Designing an antibody Fv against Immunity protein 53

The target is Immunity protein 53 from Actinomycetes, or possibly one domain of it: MNAESITELLRAVGIPNGIVSIGVEADNTWCLLRDSDGDGWEVFWREQGNRYDWARFTSETVACHYLFGRLTWSQVVRGVVGVLEQGERGVVDEAVRRQG

The starting binder is an antibody Fv: VH: QVQLVQSGAEVKKPGASVKVSCKASGYTFTFDVIHWVRQAPGQGLEWMGWIIIYNGKTNYTQMFQGRVTMTRDTSISTAYMEVSRLRSDDTAVYYCARENFFPFSRFHLDVWGKGTTVTVSS VL: QSALTQPPSASGSPGQSVTISCTGTSSDDGTLLFVSWYQQHPGKAPKLMIYEASKRPSGVPDRFSGSKSGNTASLTVSGLQAEDEADYYCSSYALGGKIVFGGGTKLTVL

Binder residues carry H: for the heavy chain or L: for the light, numbered sequentially along each chain; target residues have no prefix. The site combines a greasy patch around P16 and I19, strands bearing W30, W45, E47 and Y52, and a helical stretch from R70 to R78. All structures and binding effects here are predicted in silico, not measured.

Problem. In trial 1, H:R106 in CDR-H3 sits near the like-charged R78, and L:G97 in CDR-L3 grazes V77 and R78. Give a verdict on H:R106W/L:G97L: is predicted binding tighter, looser or the same?

Solution. Far looser, so the starting design remains the best design so far. No reliable pose emerges. Both changes add bulk near the helix and may crowd it, but neither can be singled out.

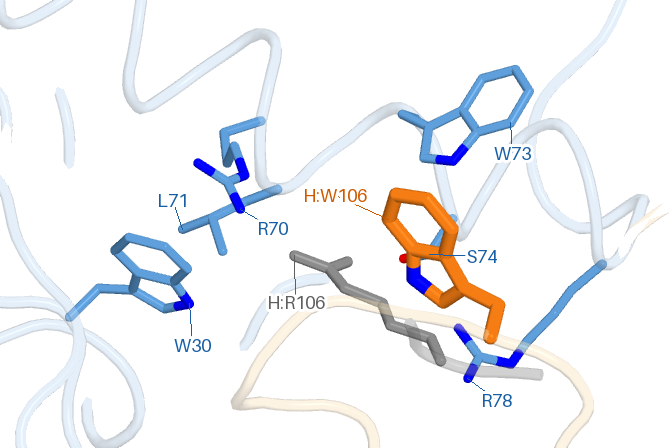
H:R106W, laid onto the earlier pose near W73, S74 and R78, with the old side chain gray, the new one orange and target residues blue. These views use one predicted model apiece and draw its polar contacts as dashes; a bond that most other predictions lack is treated as absent in the text.

Problem. In trial 2, H:T28 in CDR-H1 only brushes the target's N28. Does H:T28Q disrupt predicted association?

Solution. No, association is essentially unaffected, and the change is dropped. The longer glutamine finds no lasting partner, suggesting a peripheral position.

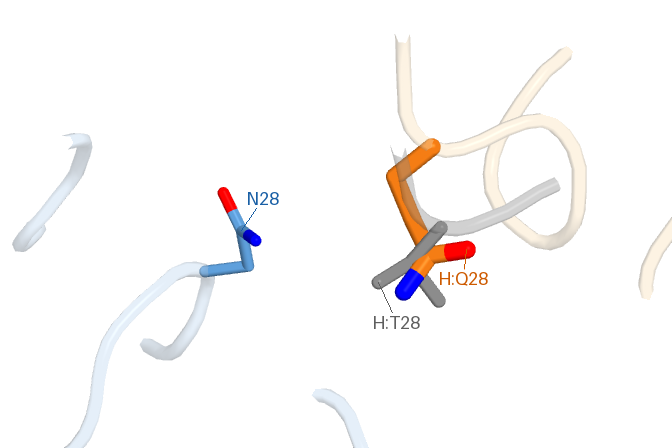
H:T28Q beside the target's N28.

Problem. In trial 3, H:Y54 in CDR-H2 rests on G14 and P16 and hydrogen-bonds to the G14 backbone, while H:F101 in CDR-H3 grazes I19 and R78. May I ask whether H:Y54R/H:F101W is bad news for predicted binding?

Solution. Yes, it's bad news, and both are discarded. The pose is uncertain. Arginine may forfeit the tyrosine's fit, or tryptophan may be too large.

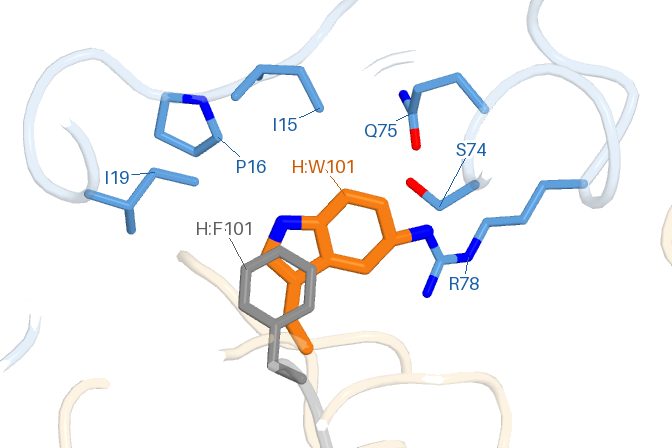
H:F101W near I19, Q75 and R78.

Problem. In trial 4, H:I52 in CDR-H2 lightly touches R78, and L:L95 in CDR-L3 has no stable contact. Is H:I52F/L:L95G predicted to bind more tightly than the best design so far?

Solution. No, binding is essentially unchanged, and neither is kept. The pose moves, with H:F52 brushing G14, Q75 and V80, and L:G95 brushing D93. New packing on Q75, W30 and G100 perhaps offsets the lost G14 hydrogen bond and lost packing on I19 and L71.

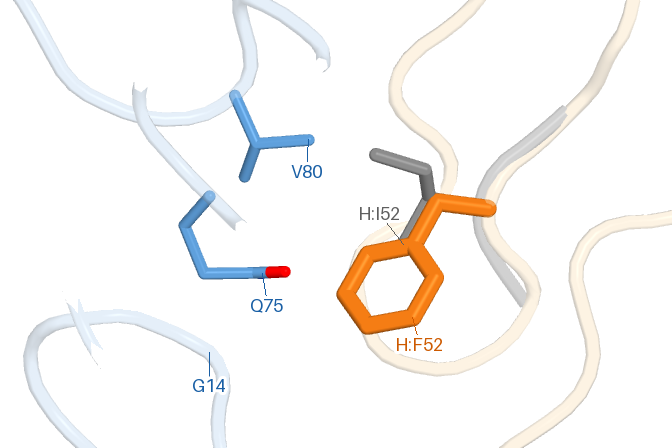
H:I52F near G14, Q75 and V80, with the old binder laid onto the new pose.

Problem. Trial 5 stays within CDR-H3, where H:E99 forms a salt bridge with R78 and H:P103 lies against W45. Does H:E99Y/H:P103Y make predicted binding tighter, looser or the same?

Solution. Looser, and the pair is dropped. There is no dependable pose. Tyrosine cannot replace glutamate's charge, a plausible cause, though a large ring at H:103 could also interfere.

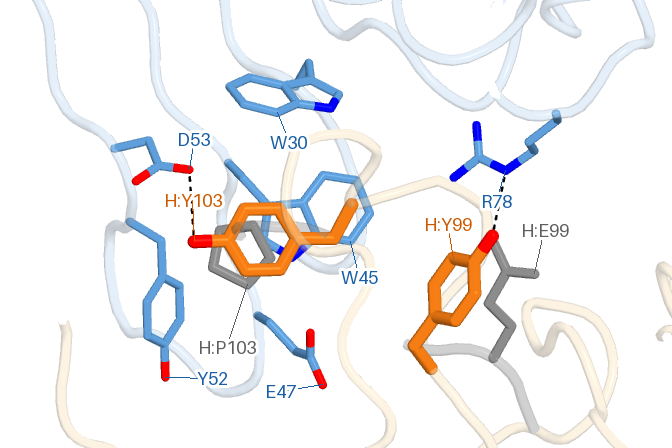
H:E99Y/H:P103Y with W30, W45 and R78.

Problem. In trial 6, H:F31 in CDR-H1 covers P16, G18 and I19, and H:P103 meets W45. Does H:F31L/H:P103G disrupt modelled association?

Solution. No, it is about the same, and neither is retained. Leucine keeps only I19, and glycine skims W30 and W45. Neighbours may compensate: H:F101 reaches Q75, while H:F102 gains P16 and a backbone hydrogen bond to W30.

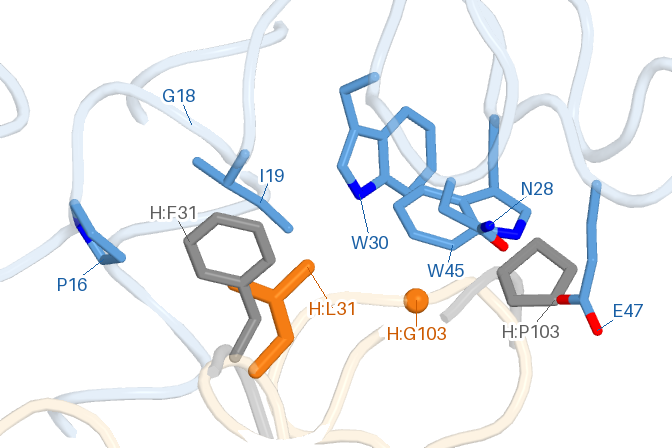
H:F31L/H:P103G with P16, I19, W30 and W45.

Problem. In trial 7, H:F101 grazes I19 and R78, while H:F102 nestles against I19, W45 and L71. Would H:F101Y/H:F102Y be bad news for predicted binding?

Solution. Neither good nor bad, so both are left behind. H:Y101 brushes W45, H:Y102 packs against it, and H:P103 takes up I19. The loop seems to accommodate the hydroxyls by redistributing its contacts.

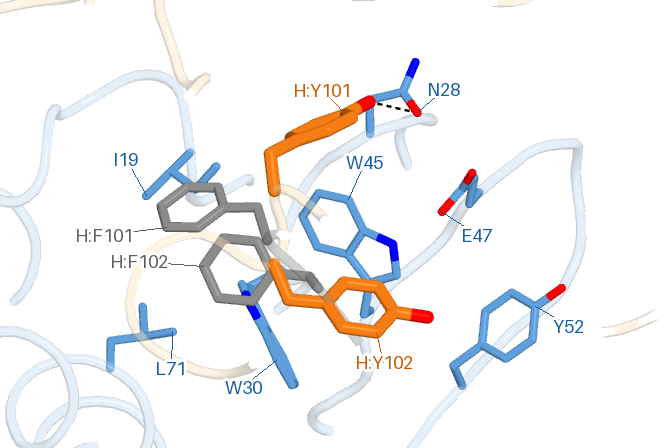
H:F101Y/H:F102Y near I19, W45 and L71.

Problem. In trial 8, H:V33 in CDR-H1 just reaches R78. Is the H:V33A variant expected to bind more tightly?

Solution. No, binding barely moves, and the change is not adopted. Alanine holds no contact, and H:F102 leaves L71. Neither contact appears important here.

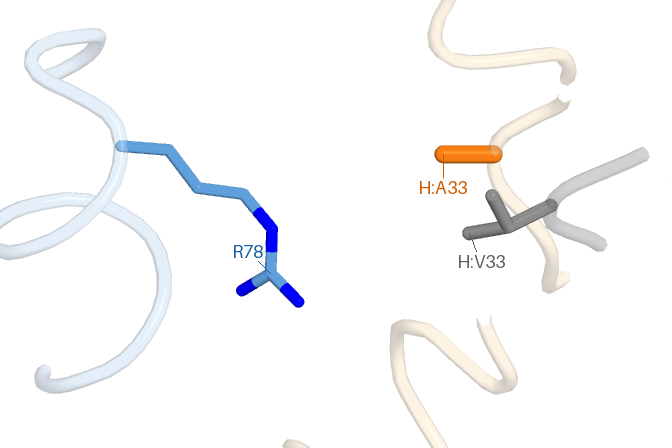
H:V33A beside R78.

Problem. In trial 9, H:E99 pairs with R78, and H:F104 in CDR-H3 leans on Y52 and D53. What is the verdict on H:E99K/H:F104V: tighter, looser or the same?

Solution. Looser by prediction, and both are rejected. No trustworthy pose is found. Lysine would turn attraction to R78 into repulsion, although valine's smaller surface may contribute too.

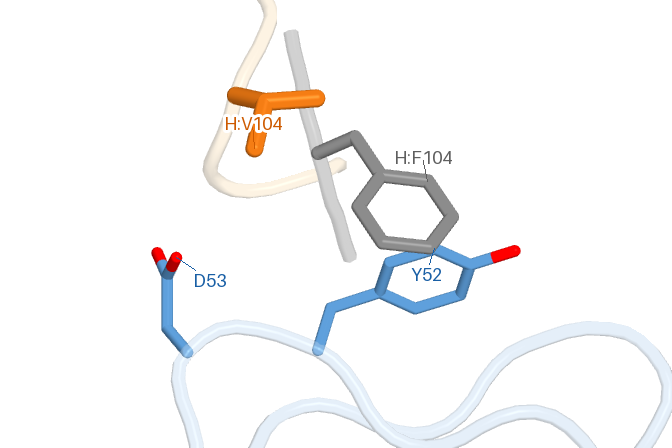
H:F104V beside Y52 and D53.

Problem. Trial 10 returns to H:R106, close to the positive R78. Does H:R106Y disrupt predicted association?

Solution. No, association is much the same, and arginine stays. Tyrosine settles against W73 and S74, so relieving the like-charge pairing seems to buy little. Since a ring fits here, trial 1 may reflect tryptophan's greater size or the light-chain change.

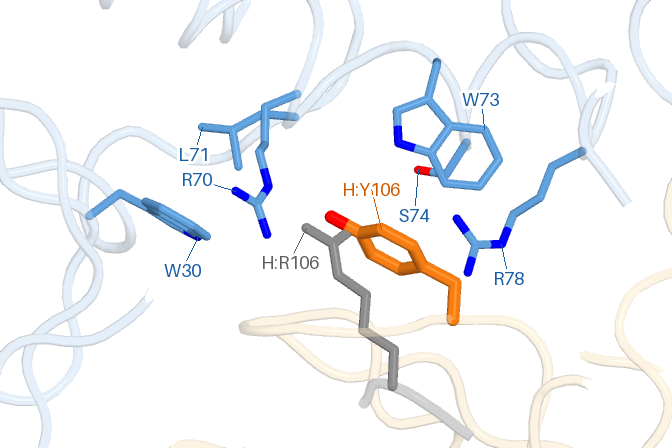
H:R106Y near W73, S74 and R78.

Problem. In trial 11, H:F102 contacts I19, W45 and L71, and L:G96 in CDR-L3 skims R78. Might I ask whether H:F102W/L:G96H is bad news for computed binding?

Solution. Neither good nor bad, and the pair is set aside. Tryptophan lies on I15, P16 and I19, while histidine still only skims R78. Trading one greasy surface for another may leave little net difference.

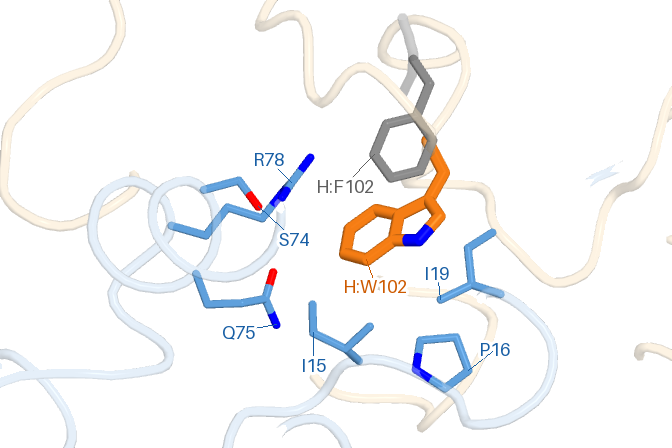
H:F102W near I15, P16 and I19, with the old binder laid onto the new pose.

Problem. In trial 12, H:E99 bridges to R78, and H:F107 in CDR-H3 presses on S74 and V77. Is H:E99K/H:F107I predicted to bind more tightly?

Solution. No; binding is far weaker, and both are discarded. No credible pose remains. The fall exceeds that of trial 9, which shares the charge reversal, hinting that branched isoleucine poorly replaces a flat ring on the helix.

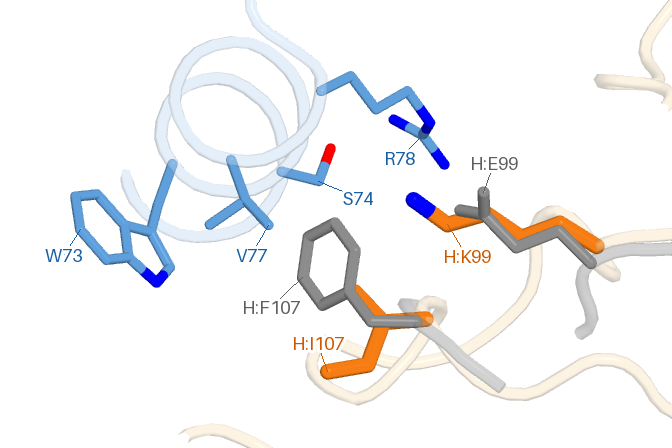
H:E99K/H:F107I with S74, V77 and R78.

Problem. In trial 13, H:F104 rests on Y52 and D53. Give a verdict on H:F104Y: is modelled binding tighter, looser or the same?

Solution. The same, so the starting design still stands. Tyrosine keeps Y52 but not D53; H:I52 gains packing on R78, and H:F102 loses L71. The hydroxyl finds no evident partner.

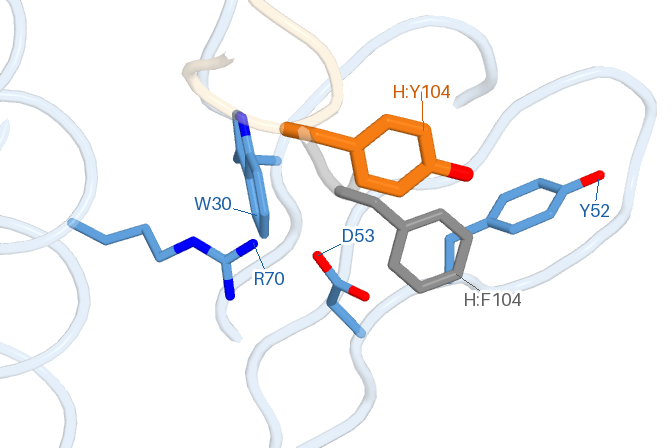
H:F104Y near Y52 and D53.

Problem. In trial 14, H:F31 covers P16, G18 and I19, while H:N100 in CDR-H3 has no regular partner. Does H:F31Y/H:N100K disrupt predicted association?

Solution. No, association is promoted, and this becomes the best design so far. Tyrosine retains P16 and I19, and lysine makes no stable contact. H:F101 gains Q75, H:F102 gains P16, and the H:P103 backbone hydrogen-bonds to W30. The loop may sit better, but similar gains brought nothing in trial 6, and neither change can take sole credit.

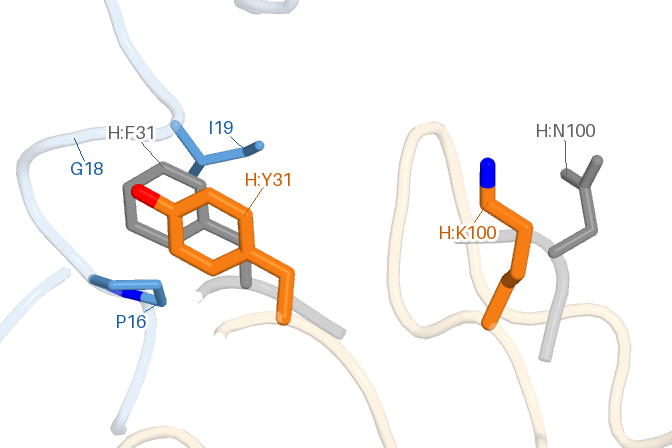
H:F31Y/H:N100K with P16, G18 and I19.

Problem. In trial 15, H:P103 now packs on W30 and W45, with its backbone bonded to W30. Is H:P103S bad news for predicted binding?

Solution. Neither good nor bad, so proline stays. Serine keeps W45, H:F102 takes over the W30 bond, H:Y31 reaches G18, and H:K100 forms a salt bridge with E47. These gains may be cancelled by lost packing on R78 and L71 and a lost hydrogen bond from H:S105 to S74.

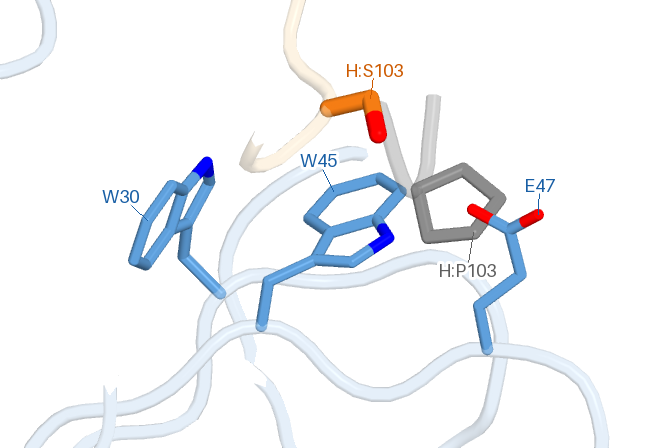
H:P103S near W30, W45 and E47.

Problem. In trial 16, H:F101 lies against I15, Q75 and R78. Is H:F101M expected to bind more tightly than the best design so far?

Solution. Yes, it binds more tightly in the prediction and is carried forward. Methionine only grazes Q75 and R78, so contacts do not explain the gain. A flexible side chain may fit here more easily than a ring.

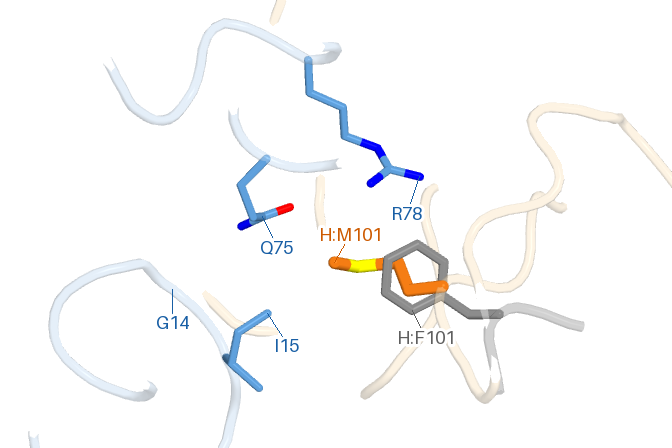
H:F101M near I15, Q75 and R78.

Problem. In trial 17, H:V33 brushes R78, and H:F104 now contacts W30, D53 and R70. Does H:V33A/H:F104P make predicted binding tighter, looser or the same?

Solution. Tighter, and both are kept. The pose shifts: alanine has no lasting contact, and proline packs on W30, W45 and D53. H:K100 pairs with E47, H:Y31 reaches G18, and H:F102 supplies the backbone bond to W30, while H:P103 leaves W30 and H:W50 leaves R78. Proline may shape the loop against the tryptophans. H:V33A alone was neutral, which points toward proline, but that test used a different background.

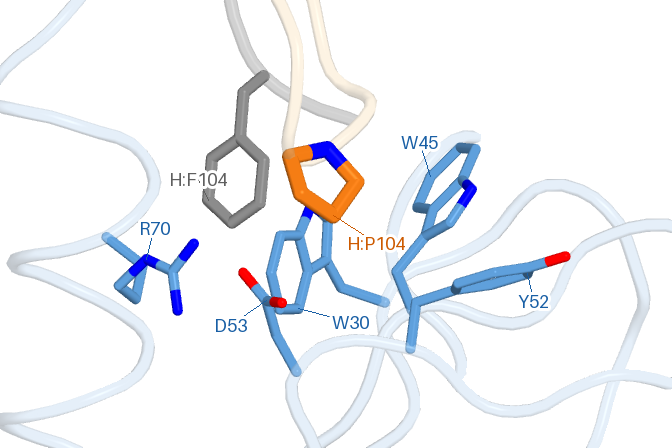
H:F104P near W30, W45 and D53.

The best design overall carries H:F31Y/H:V33A/H:N100K/H:F101M/H:F104P and is predicted to bind far better than the start, with a confidently modelled interface: VH: QVQLVQSGAEVKKPGASVKVSCKASGYTFTYDAIHWVRQAPGQGLEWMGWIIIYNGKTNYTQMFQGRVTMTRDTSISTAYMEVSRLRSDDTAVYYCAREKMFPPSRFHLDVWGKGTTVTVSS VL: QSALTQPPSASGSPGQSVTISCTGTSSDDGTLLFVSWYQQHPGKAPKLMIYEASKRPSGVPDRFSGSKSGNTASLTVSGLQAEDEADYYCSSYALGGKIVFGGGTKLTVL

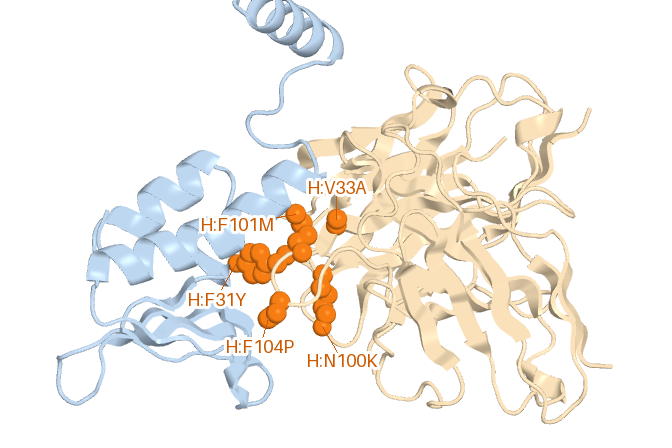
The final complex, with the target pale blue, the binder pale orange and side chains that differ from the start as orange spheres.

What does this target want? The predictions favor an interface carried mainly by CDR-H3. Acidic H:E99 pairs with R78, and basic H:K100 with E47. Flexible H:M101 lies against R78 and hydrogen-bonds to it through the backbone. An aromatic at H:102 covers I15, P16 and I19, while compact prolines at H:103 and H:104 meet the W30 and W45 surface, though serine also serves at H:103.

Along the helix, the predictions favor keeping the H:F107 ring on W73, S74, V77 and R78, supported by L:F34 on W73. H:R106 hydrogen-bonds to S74 and the R70 backbone, although tyrosine was tolerated there. Tyrosines at H:31 and H:54 cover the P16 patch, with H:Y54 bonding to Q75 and the G14 backbone.

Above all, avoid replacing H:E99, since every variant lacking it is predicted to bind more weakly. Be wary too of giving up the rings at H:54 and H:107, or adding bulk at H:101, H:103, H:106 or L:97. All these warnings come from paired changes, so the share owed to each residue remains uncertain.